Nanobody mutations against a Pedobacter nuclear transport factor 2 family protein

The starting design was a 125-residue nanobody (VHH), docked mainly through CDR3 and CDR2 against a nuclear transport factor 2 family protein from an unclassified Pedobacter. All structures and changes in binding described here came from computation, not experiment.

Target sequence, possibly a single domain: METAVVNTKEFILSLIEAFDNNDVESILEHLSDDIEWTIIGHETLSGKNNIEEFFKAHPDMKMLSSTKDHMIIDGDSVAVNGEVDCVNESTGNRQDMFYCDIYDLKDGKVQRMTSYCVDKKQPEQEF

Starting nanobody, numbered sequentially rather than by an antibody scheme: DVQLVESGGGLVQPGGSLRLSCAASGRTSSIYLTGWFRQAPGKEREFVVAITRGGRTYDAVSLEGRFTISRDNAKNTVYLQINSLRPEDTAVYYCASSTSEFTFFFDSVNHYKYWGQGTLVTVSS

Folding the sequences together gives this model.
Amino acid sequence: METAVVNTKEFILSLIEAFDNNDVESILEHLSDDIEWTIIGHETLSGKNNIEEFFKAHPDMKMLSSTKDHMIIDGDSVAVNGEVDCVNESTGNRQDMFYCDIYDLKDGKVQRMTSYCVDKKQPEQEF
Amino acid sequence: DVQLVESGGGLVQPGGSLRLSCAASGRTSSIYLTGWFRQAPGKEREFVVAITRGGRTYDAVSLEGRFTISRDNAKNTVYLQINSLRPEDTAVYYCASSTSEFTFFFDSVNHYKYWGQGTLVTVSS
Repeated sequence: METAVVNTKEFILSLIEAFDNNDVESILEHLSDDIEWTIIGHETLSGKNNIEEFFKAHPDMKMLSSTKDHMIIDGDSVAVNGEVDCVNESTGNRQDMFYCDIYDLKDGKVQRMTSYCVDKKQPEQEF
Repeated sequence: DVQLVESGGGLVQPGGSLRLSCAASGRTSSIYLTGWFRQAPGKEREFVVAITRGGRTYDAVSLEGRFTISRDNAKNTVYLQINSLRPEDTAVYYCASSTSEFTFFFDSVNHYKYWGQGTLVTVSS
């Protein structure tokens, strides 16, 4: 239904904004208690406590900005892709990536999140 | 189940160069990122440089490109070339590796699962 699609879009945009603002409390409020966050090639984080500990383990890593090139909504599933720019504030090192995130909703919360990230080519090492 | 052994440390004069080695053994096929960190007396461990299995490198912006990483896959060995050595480069240098293909945390100590014992580099004034 149109209203359900608008509410889902607004909810996911709010979550993306929380990521963009490095707002861990707001991120956690969007998640179900049985959340599973799979970072492809890295690990799966199960439950809000493990996700909170993940952020605490890297306190200086901040997302500077992201784009939302496409947003595809099919029922309770949302796919968003784009580009993301991150910094480690303690070192000043930056990393730019292409991303695709898939969100699966249940009872108005994200129950599963799957993230694909690909490093962009470094400008100074182009050959 | 991965062991890392650093070698090549020693006493050098300012302006000199030094090449450190990190030999990996055990389940080396699980390594996706190898990095060098250093720890000066009284300071925290500091990221220096890292290299992926595919040869992409990450440099600490603060170190002005004086540190070059390379690898020899046939020997399961990663090298750190340190040029234009300065007294402030005096530190224990550690080799570390990660089994994660996700390089987002390339400069974070917490990202690296396996660590060598370290090798001391002393730059005399």

In CDR3, Phe102 lay against target Ile39, His42, Met97 and Cys117, Phe104 against Met61, Cys86 and Met97, Phe105 against Phe54, His58 and Met61, and Phe106 against Asn93 and Gln95. Binder Ser100 and Glu101 met the target around Gly41 and His42, while Asp107 hydrogen-bonded to target Asn88, Thr91 and Asn93. From CDR2, Arg56 and Tyr58 engaged target Asp119, and Thr57 reached Gln122. Each mutant was compared with the parent sequence, meaning the best design up to that point.

Mutant 1. D107Y was predicted to be strongly deleterious and was dropped. In the parent, Asp107 hydrogen-bonded to target Asn88, Thr91 and Asn93, a polar cluster well suited to a compact carboxylate. The mutant could not be placed reliably on the target, so its contacts were unknown. A bulky phenol probably could not reproduce that network.

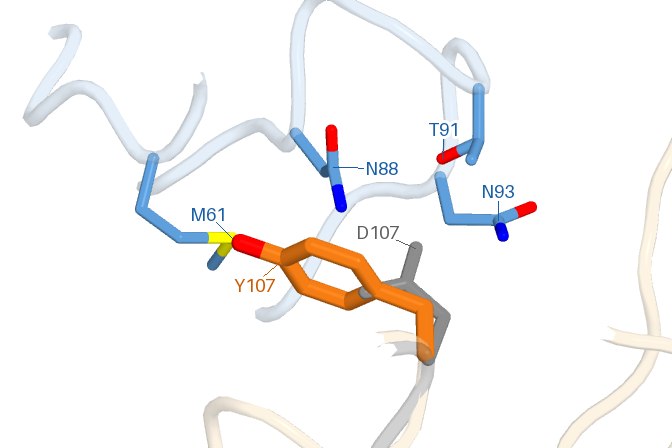
D107Y laid onto the parent's pose near target Asn88, Thr91 and Asn93, with the old side chain gray, the new one orange and target residues blue. Here and below, any dashes link polar atoms that lie close in one sampled model; the text goes by what most predictions agree on, which may be fewer bonds.

Mutant 2. With T103N and D107R together, predicted affinity fell sharply, and neither was kept. Binder Thr103 had only grazed target Gln95 and Asp119, whereas Asp107 had been well connected. No dependable binding mode emerged. Replacing the short acid with a long cation was the likelier cause, although the mutations were not separated.

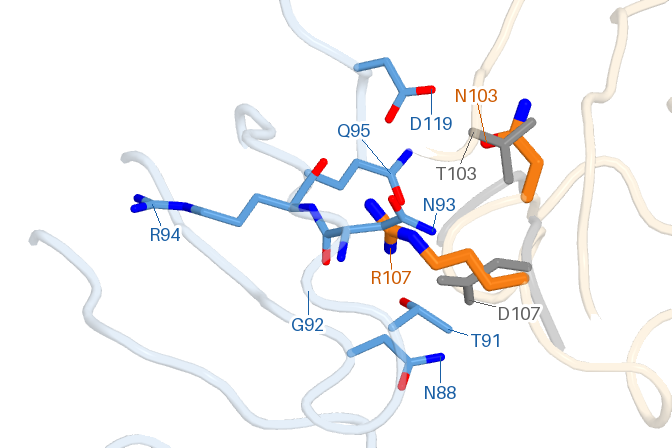
D107R and T103N laid onto the parent's pose, with target Asn88, Thr91, Asn93, Gln95 and Asp119.

Mutant 3. The pair S100E and T103I was predicted to be beneficial and became the parent sequence. Binder Glu100 lay against target His42 but lacked the serine's hydrogen bonds to that residue and Gly41. Ile103 gained a backbone hydrogen bond to target Gln95, and Phe102 gained one to Gly41. The loop may have seated better as a whole, but neither mutation could be credited alone.

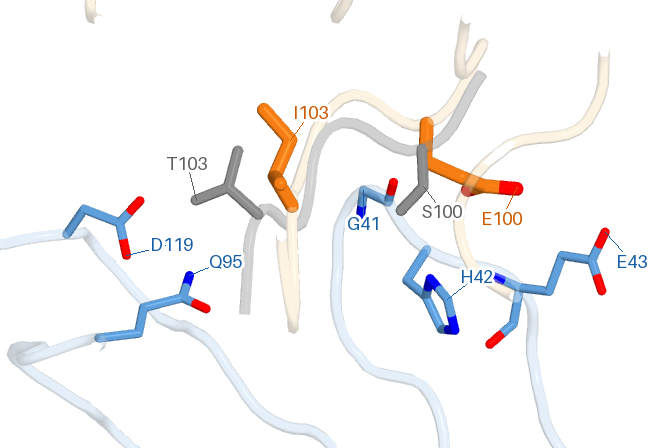
S100E and T103I beside target Gly41, His42, Gln95 and Asp119.

Mutant 4. Predicted affinity rose with E101S and F104M, and both were carried forward. Binder Ser101 preserved the main-chain hydrogen bond to target Gly41, which did not require a long side chain. Phe104 had by then been packing only on target Met97, whereas Met104 also reached Met61. A flexible thioether may have fitted between these methionines better than a rigid ring, though the serine could also have contributed.

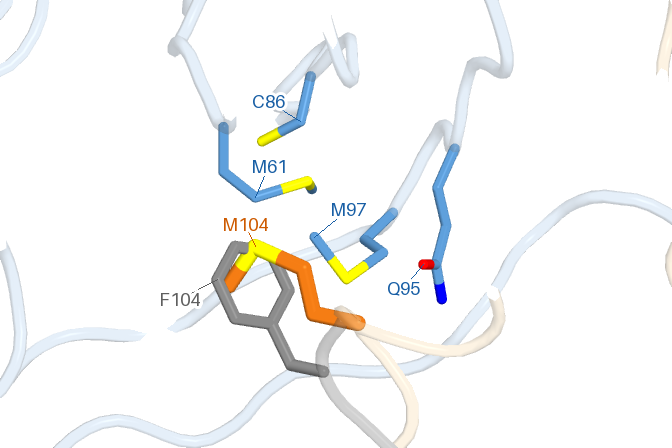
F104M among target Met61, Cys86, Gln95 and Met97.

Mutant 5. F106Y was superior by the score and joined the parent sequence. The phenylalanine had rested on target Asn93 and Gln95. The tyrosine rested on Asn93 and Arg94 and formed a hydrogen bond to the Arg94 backbone. Keeping the ring while adding a hydroxyl plausibly suited this polar stretch of strand.

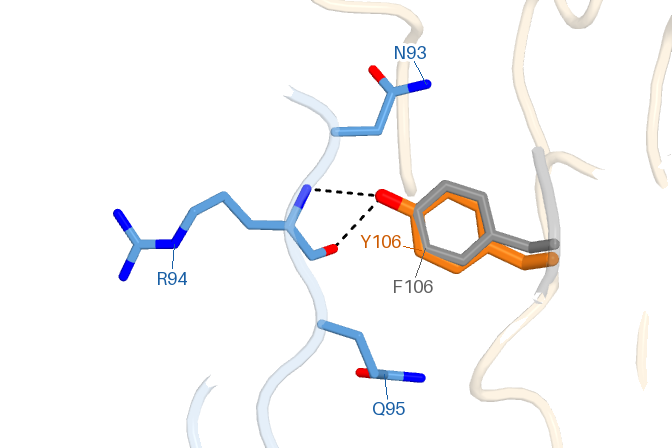
F106Y alongside target Asn93, Arg94 and Gln95.

Mutant 6. D107P produced a steep drop in predicted affinity and was rejected. The mutant had no trustworthy placement on the target. Proline offered no side-chain partner for target Asn88, Thr91 or Asn93, and its ring may also have distorted the CDR3 backbone.

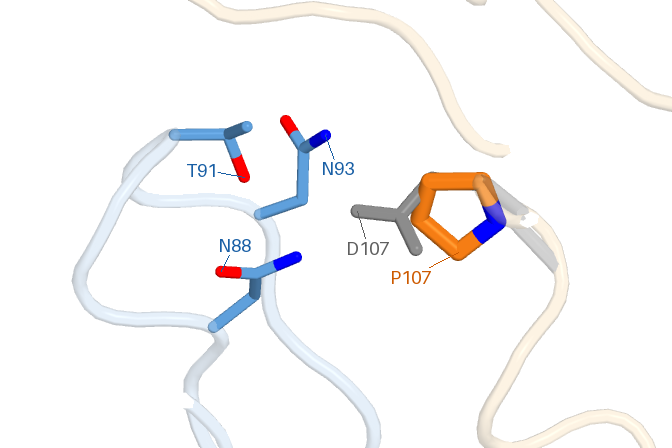
D107P laid onto the parent's pose next to target Asn88, Thr91 and Asn93.

Mutant 7. F105G was predicted to be deleterious, leaving the parent unchanged. Binder Phe105 had covered target Phe54, His58 and Met61, while the glycine made only a glancing contact with Gln95. Removing the ring presumably left this largely hydrophobic patch unfilled.

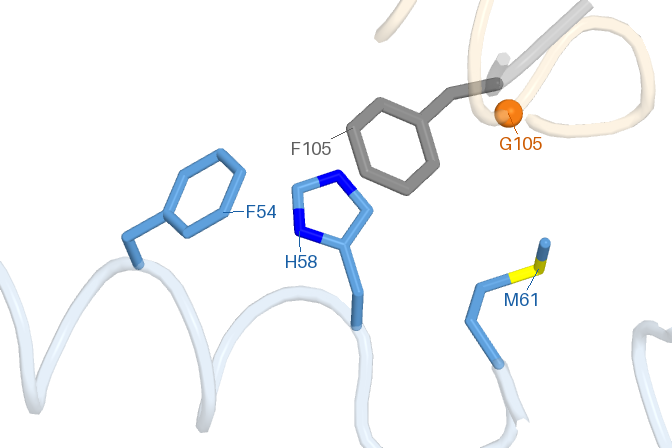
F105G opposite target Phe54, His58 and Met61.

Mutant 8. D59Y, in CDR2, was far inferior by the score and was discarded. Both the aspartate and the tyrosine merely brushed target Asn93. Elsewhere, binder Ile103 lost its backbone hydrogen bond to target Gln95, but the contacts did not account for so large a decline.

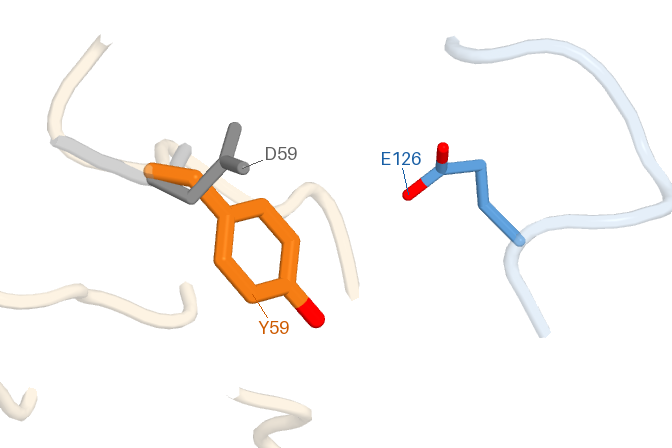
D59Y shown with target Glu126.

Mutant 9. Combining T52V with I103F lowered predicted affinity, so neither was retained. Binder position 52 stayed in marginal contact with target Asp119. Phe103 spread across target Gln95, Val118 and Asp119 but lost the isoleucine's backbone hydrogen bond to Gln95, and Ser101 lost its bond to Gly41. The larger ring may have displaced the loop, although an effect of the valine could not be excluded.

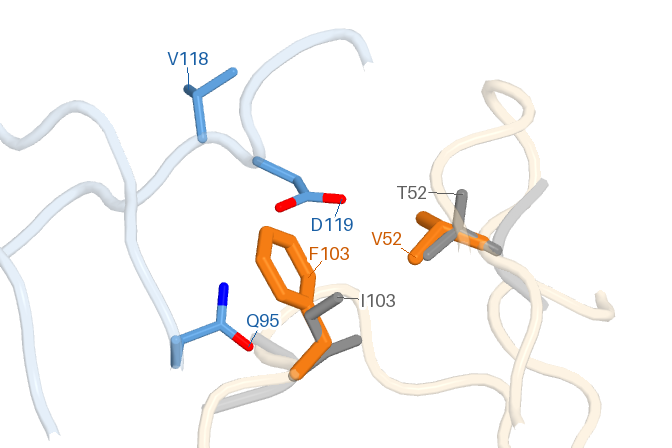
I103F and T52V near target Gln95, Val118 and Asp119.

Mutant 10. R56V was inferior by the score and was set aside. In the parent, Arg56 formed salt bridges with target Asp96 and Asp119 and a hydrogen bond to the Lys120 backbone. Valine instead leaned on target Lys121, Gln122 and Pro123, and neighboring binder Tyr58 lost its hold on Gln95. Nonpolar contact with this loop apparently did not make up for the lost charge pairing.

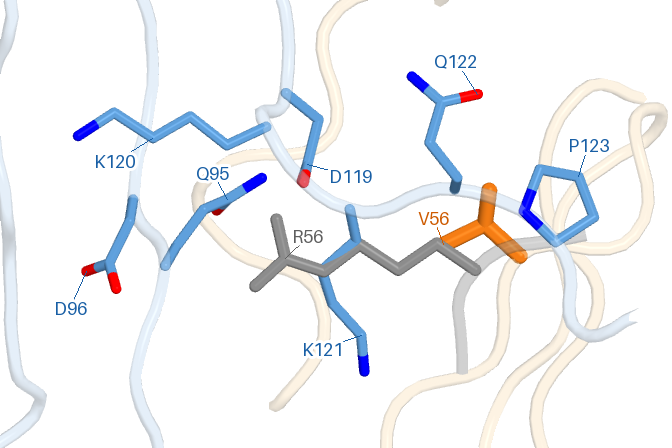
R56V with target Asp96, Asp119 and the stretch from Lys120 to Pro123.

Mutant 11. T57R together with E100Q was predicted to be deleterious, and the parent stood. Binder Arg57 kept the backbone hydrogen bond to target Gln122 but lost the additional one made by threonine. Gln100 still hydrogen-bonded to target His42, as Glu100 did in this parent, but no longer packed against it. Either loss, or removal of the negative charge beside the histidine, could have mattered.

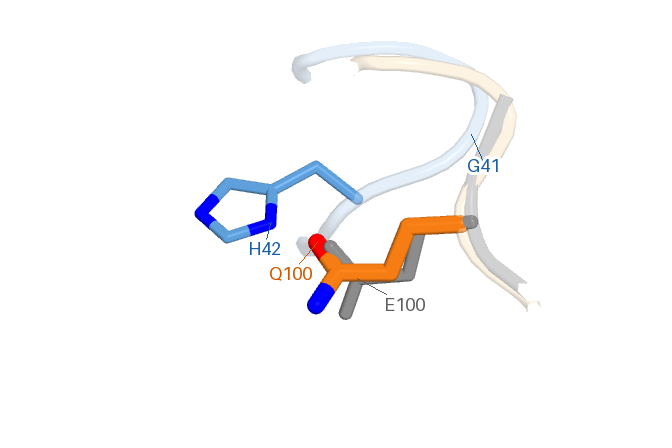
E100Q next to target Gly41 and His42.

Mutant 12. Predicted affinity fell with Y58R, which was not adopted. Binder Tyr58 had rested on target Gln95 and hydrogen-bonded to both Gln95 and Asp119. The arginine kept the Gln95 bond and formed a salt bridge with target Asp96, but binder Arg56 lost its own bridge to that residue. The new charge thus seemed to compete with an existing one, while the ring's packing and the Asp119 bond were given up.

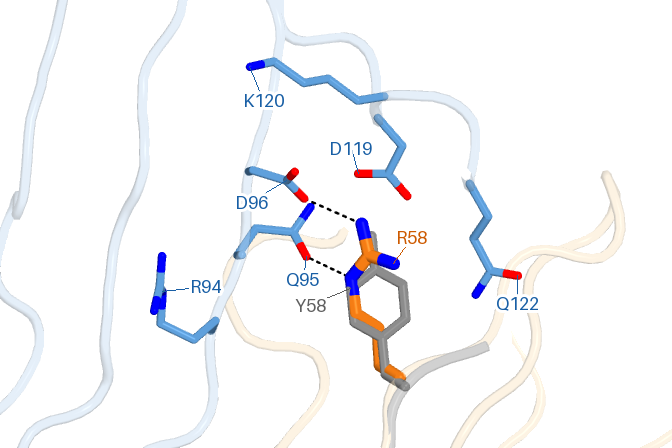
Y58R among target Gln95, Asp96, Asp119 and Gln122.

Mutant 13. D107Y, now made in the updated parent, was again predicted to be strongly deleterious and was dropped. Asp107 had still been bonded to target Asn88, Thr91 and Asn93, and the mutant again lacked a credible docked position. The intervening CDR3 mutations had evidently not made this site tolerant of tyrosine.

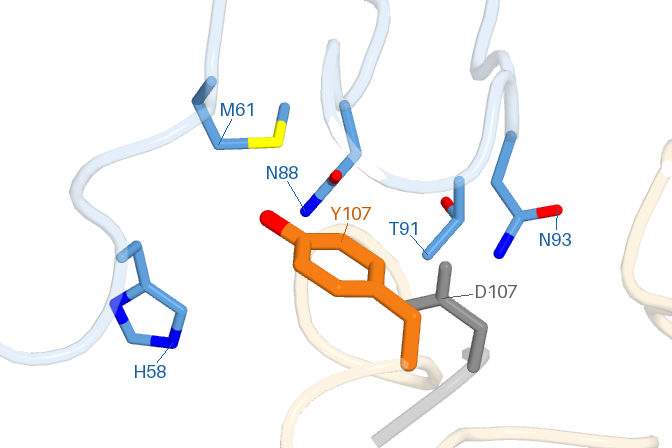
D107Y in the vicinity of target His58, Met61, Asn88, Thr91 and Asn93.

Mutant 14. The G55L and Y106Q double mutant was far inferior by the score and went no further. Binder Gly55 had hardly contacted target Gln122, while Tyr106 had lain along Asn93 and Arg94. No reliable complex was obtained. Loss of the aromatic ring was one possible cause, and strain from replacing a CDR2 glycine was another.

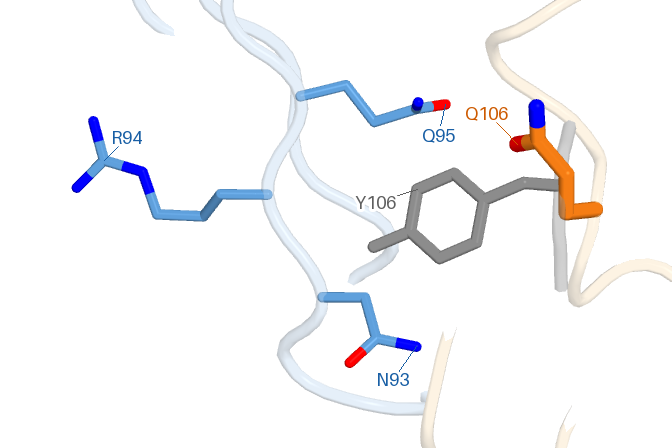
Y106Q beside target Asn93, Arg94 and Gln95.

Mutant 15. F102Q caused a large fall in predicted affinity and was rejected. Binder Phe102 had nestled against target Ile39, His42 and Cys117. Glutamine contacted Gly41 and His42, including a main-chain hydrogen bond to Gly41, but reached neither Ile39 nor Cys117. Binder Met104 also lost contact with target Met61. This suggested that the phenyl ring was a hydrophobic anchor for the loop, which a polar amide could not replace.

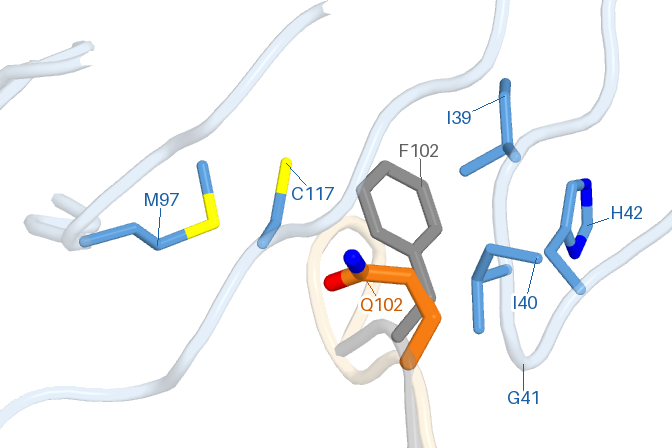
F102Q with target Ile39, Gly41, His42, Met97 and Cys117.

Mutant 16. F105N was predicted to be deleterious and was not kept. The asparagine still touched target His58 and Met61 and added a hydrogen bond to His58, but it lost the phenylalanine's contact with Phe54. Binder Arg56 also lost its salt bridge to target Asp119. Taken with the glycine result, this implied that the site favored a large nonpolar group able to reach the helix bearing Phe54.

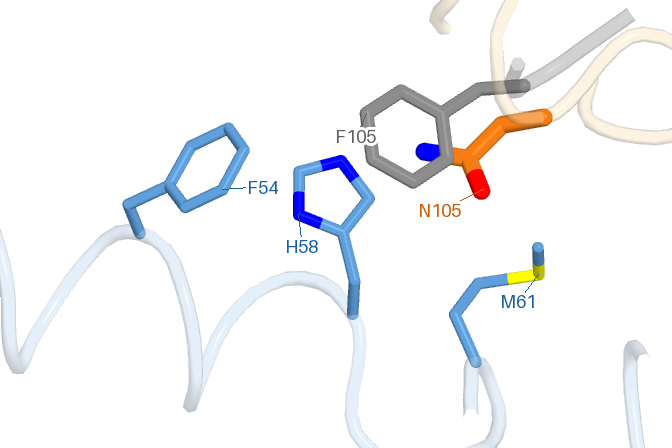
F105N facing target Phe54, His58 and Met61.

Mutant 17. With Y106S, predicted affinity fell steeply, and the parent was retained. The tyrosine had packed along target Asn93 and Arg94 and bonded to the Arg94 backbone, whereas the serine mutant could not be docked with confidence. Since phenylalanine had supported a complex here, the ring was probably the main requirement, and a hydroxyl on a short side chain was no substitute.

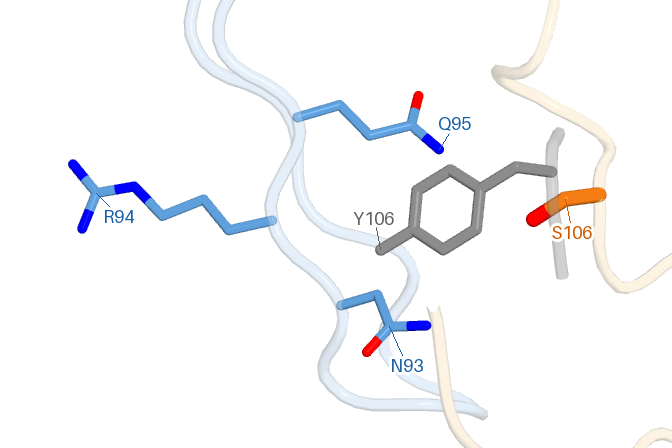
Y106S near target Asn93, Arg94 and Gln95.

Mutant 18. I103T, which restored the starting residue, was predicted to be beneficial and was adopted. Binder Thr103 kept the isoleucine's backbone hydrogen bond to target Gln95 and its packing on Asp119, and added hydrogen bonds to both residues, although Arg56 lost its salt bridge to Asp119. A small hydroxyl-bearing side chain appeared to suit these polar partners. This hinted that S100E had driven the gain in mutant 3, but the surrounding loop had changed since then.

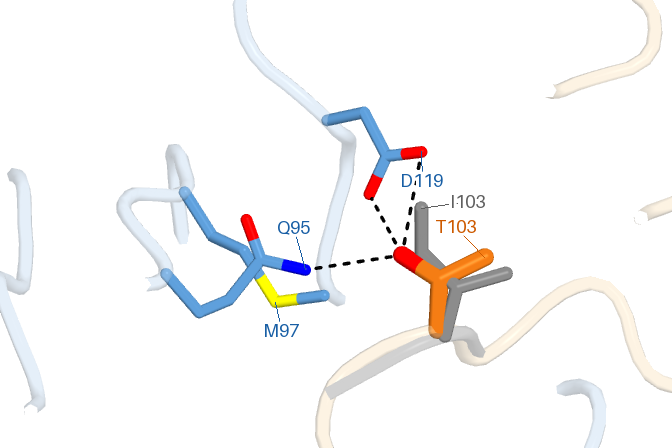
I103T with target Gln95, Met97 and Asp119.

Mutant 18 was the best design overall. It differed from the start by S100E, E101S, F104M and F106Y, all in CDR3, and was far superior by the score, with a confidently modelled interface.

Final sequence: DVQLVESGGGLVQPGGSLRLSCAASGRTSSIYLTGWFRQAPGKEREFVVAITRGGRTYDAVSLEGRFTISRDNAKNTVYLQINSLRPEDTAVYYCASSTESFTMFYDSVNHYKYWGQGTLVTVSS

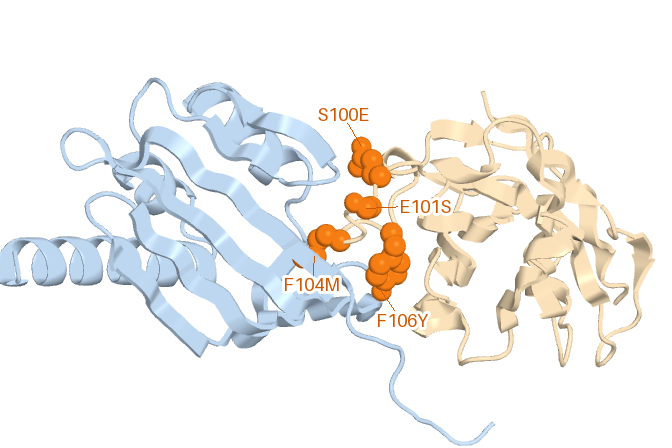
The final complex, with the target pale blue, the binder pale orange and the side chains that differ from the start shown as orange spheres.

The predictions favored a CDR3 with a hydrophobic center. Binder position 102 called for a ring such as phenylalanine against target Ile39, His42, Met97 and Cys117, and position 105 for another against Phe54, His58 and Met61. Methionine at 104 fitted near target Met61, Cys86 and Met97, though it was only tested alongside Ser101. Position 106 favored an aromatic residue along target Asn93 to Gln95, preferably tyrosine, which could bond to the Arg94 backbone.

Around that center, the predictions favored closely matched polar groups: Asp107 for target Asn88, Thr91 and Asn93, Thr103 and Tyr58 for target Gln95 and Asp119, and Arg56 for target Asp96. Binder Glu100 beside target His42 and Thr57 beside Gln122 were supported only by double mutants. The changes to avoid, according to the predictions, were replacing binder Asp107, putting small or polar non-aromatic residues at 102, 105 or 106, removing the charge at 56, adding a competing arginine at 58, and placing tyrosine at 59.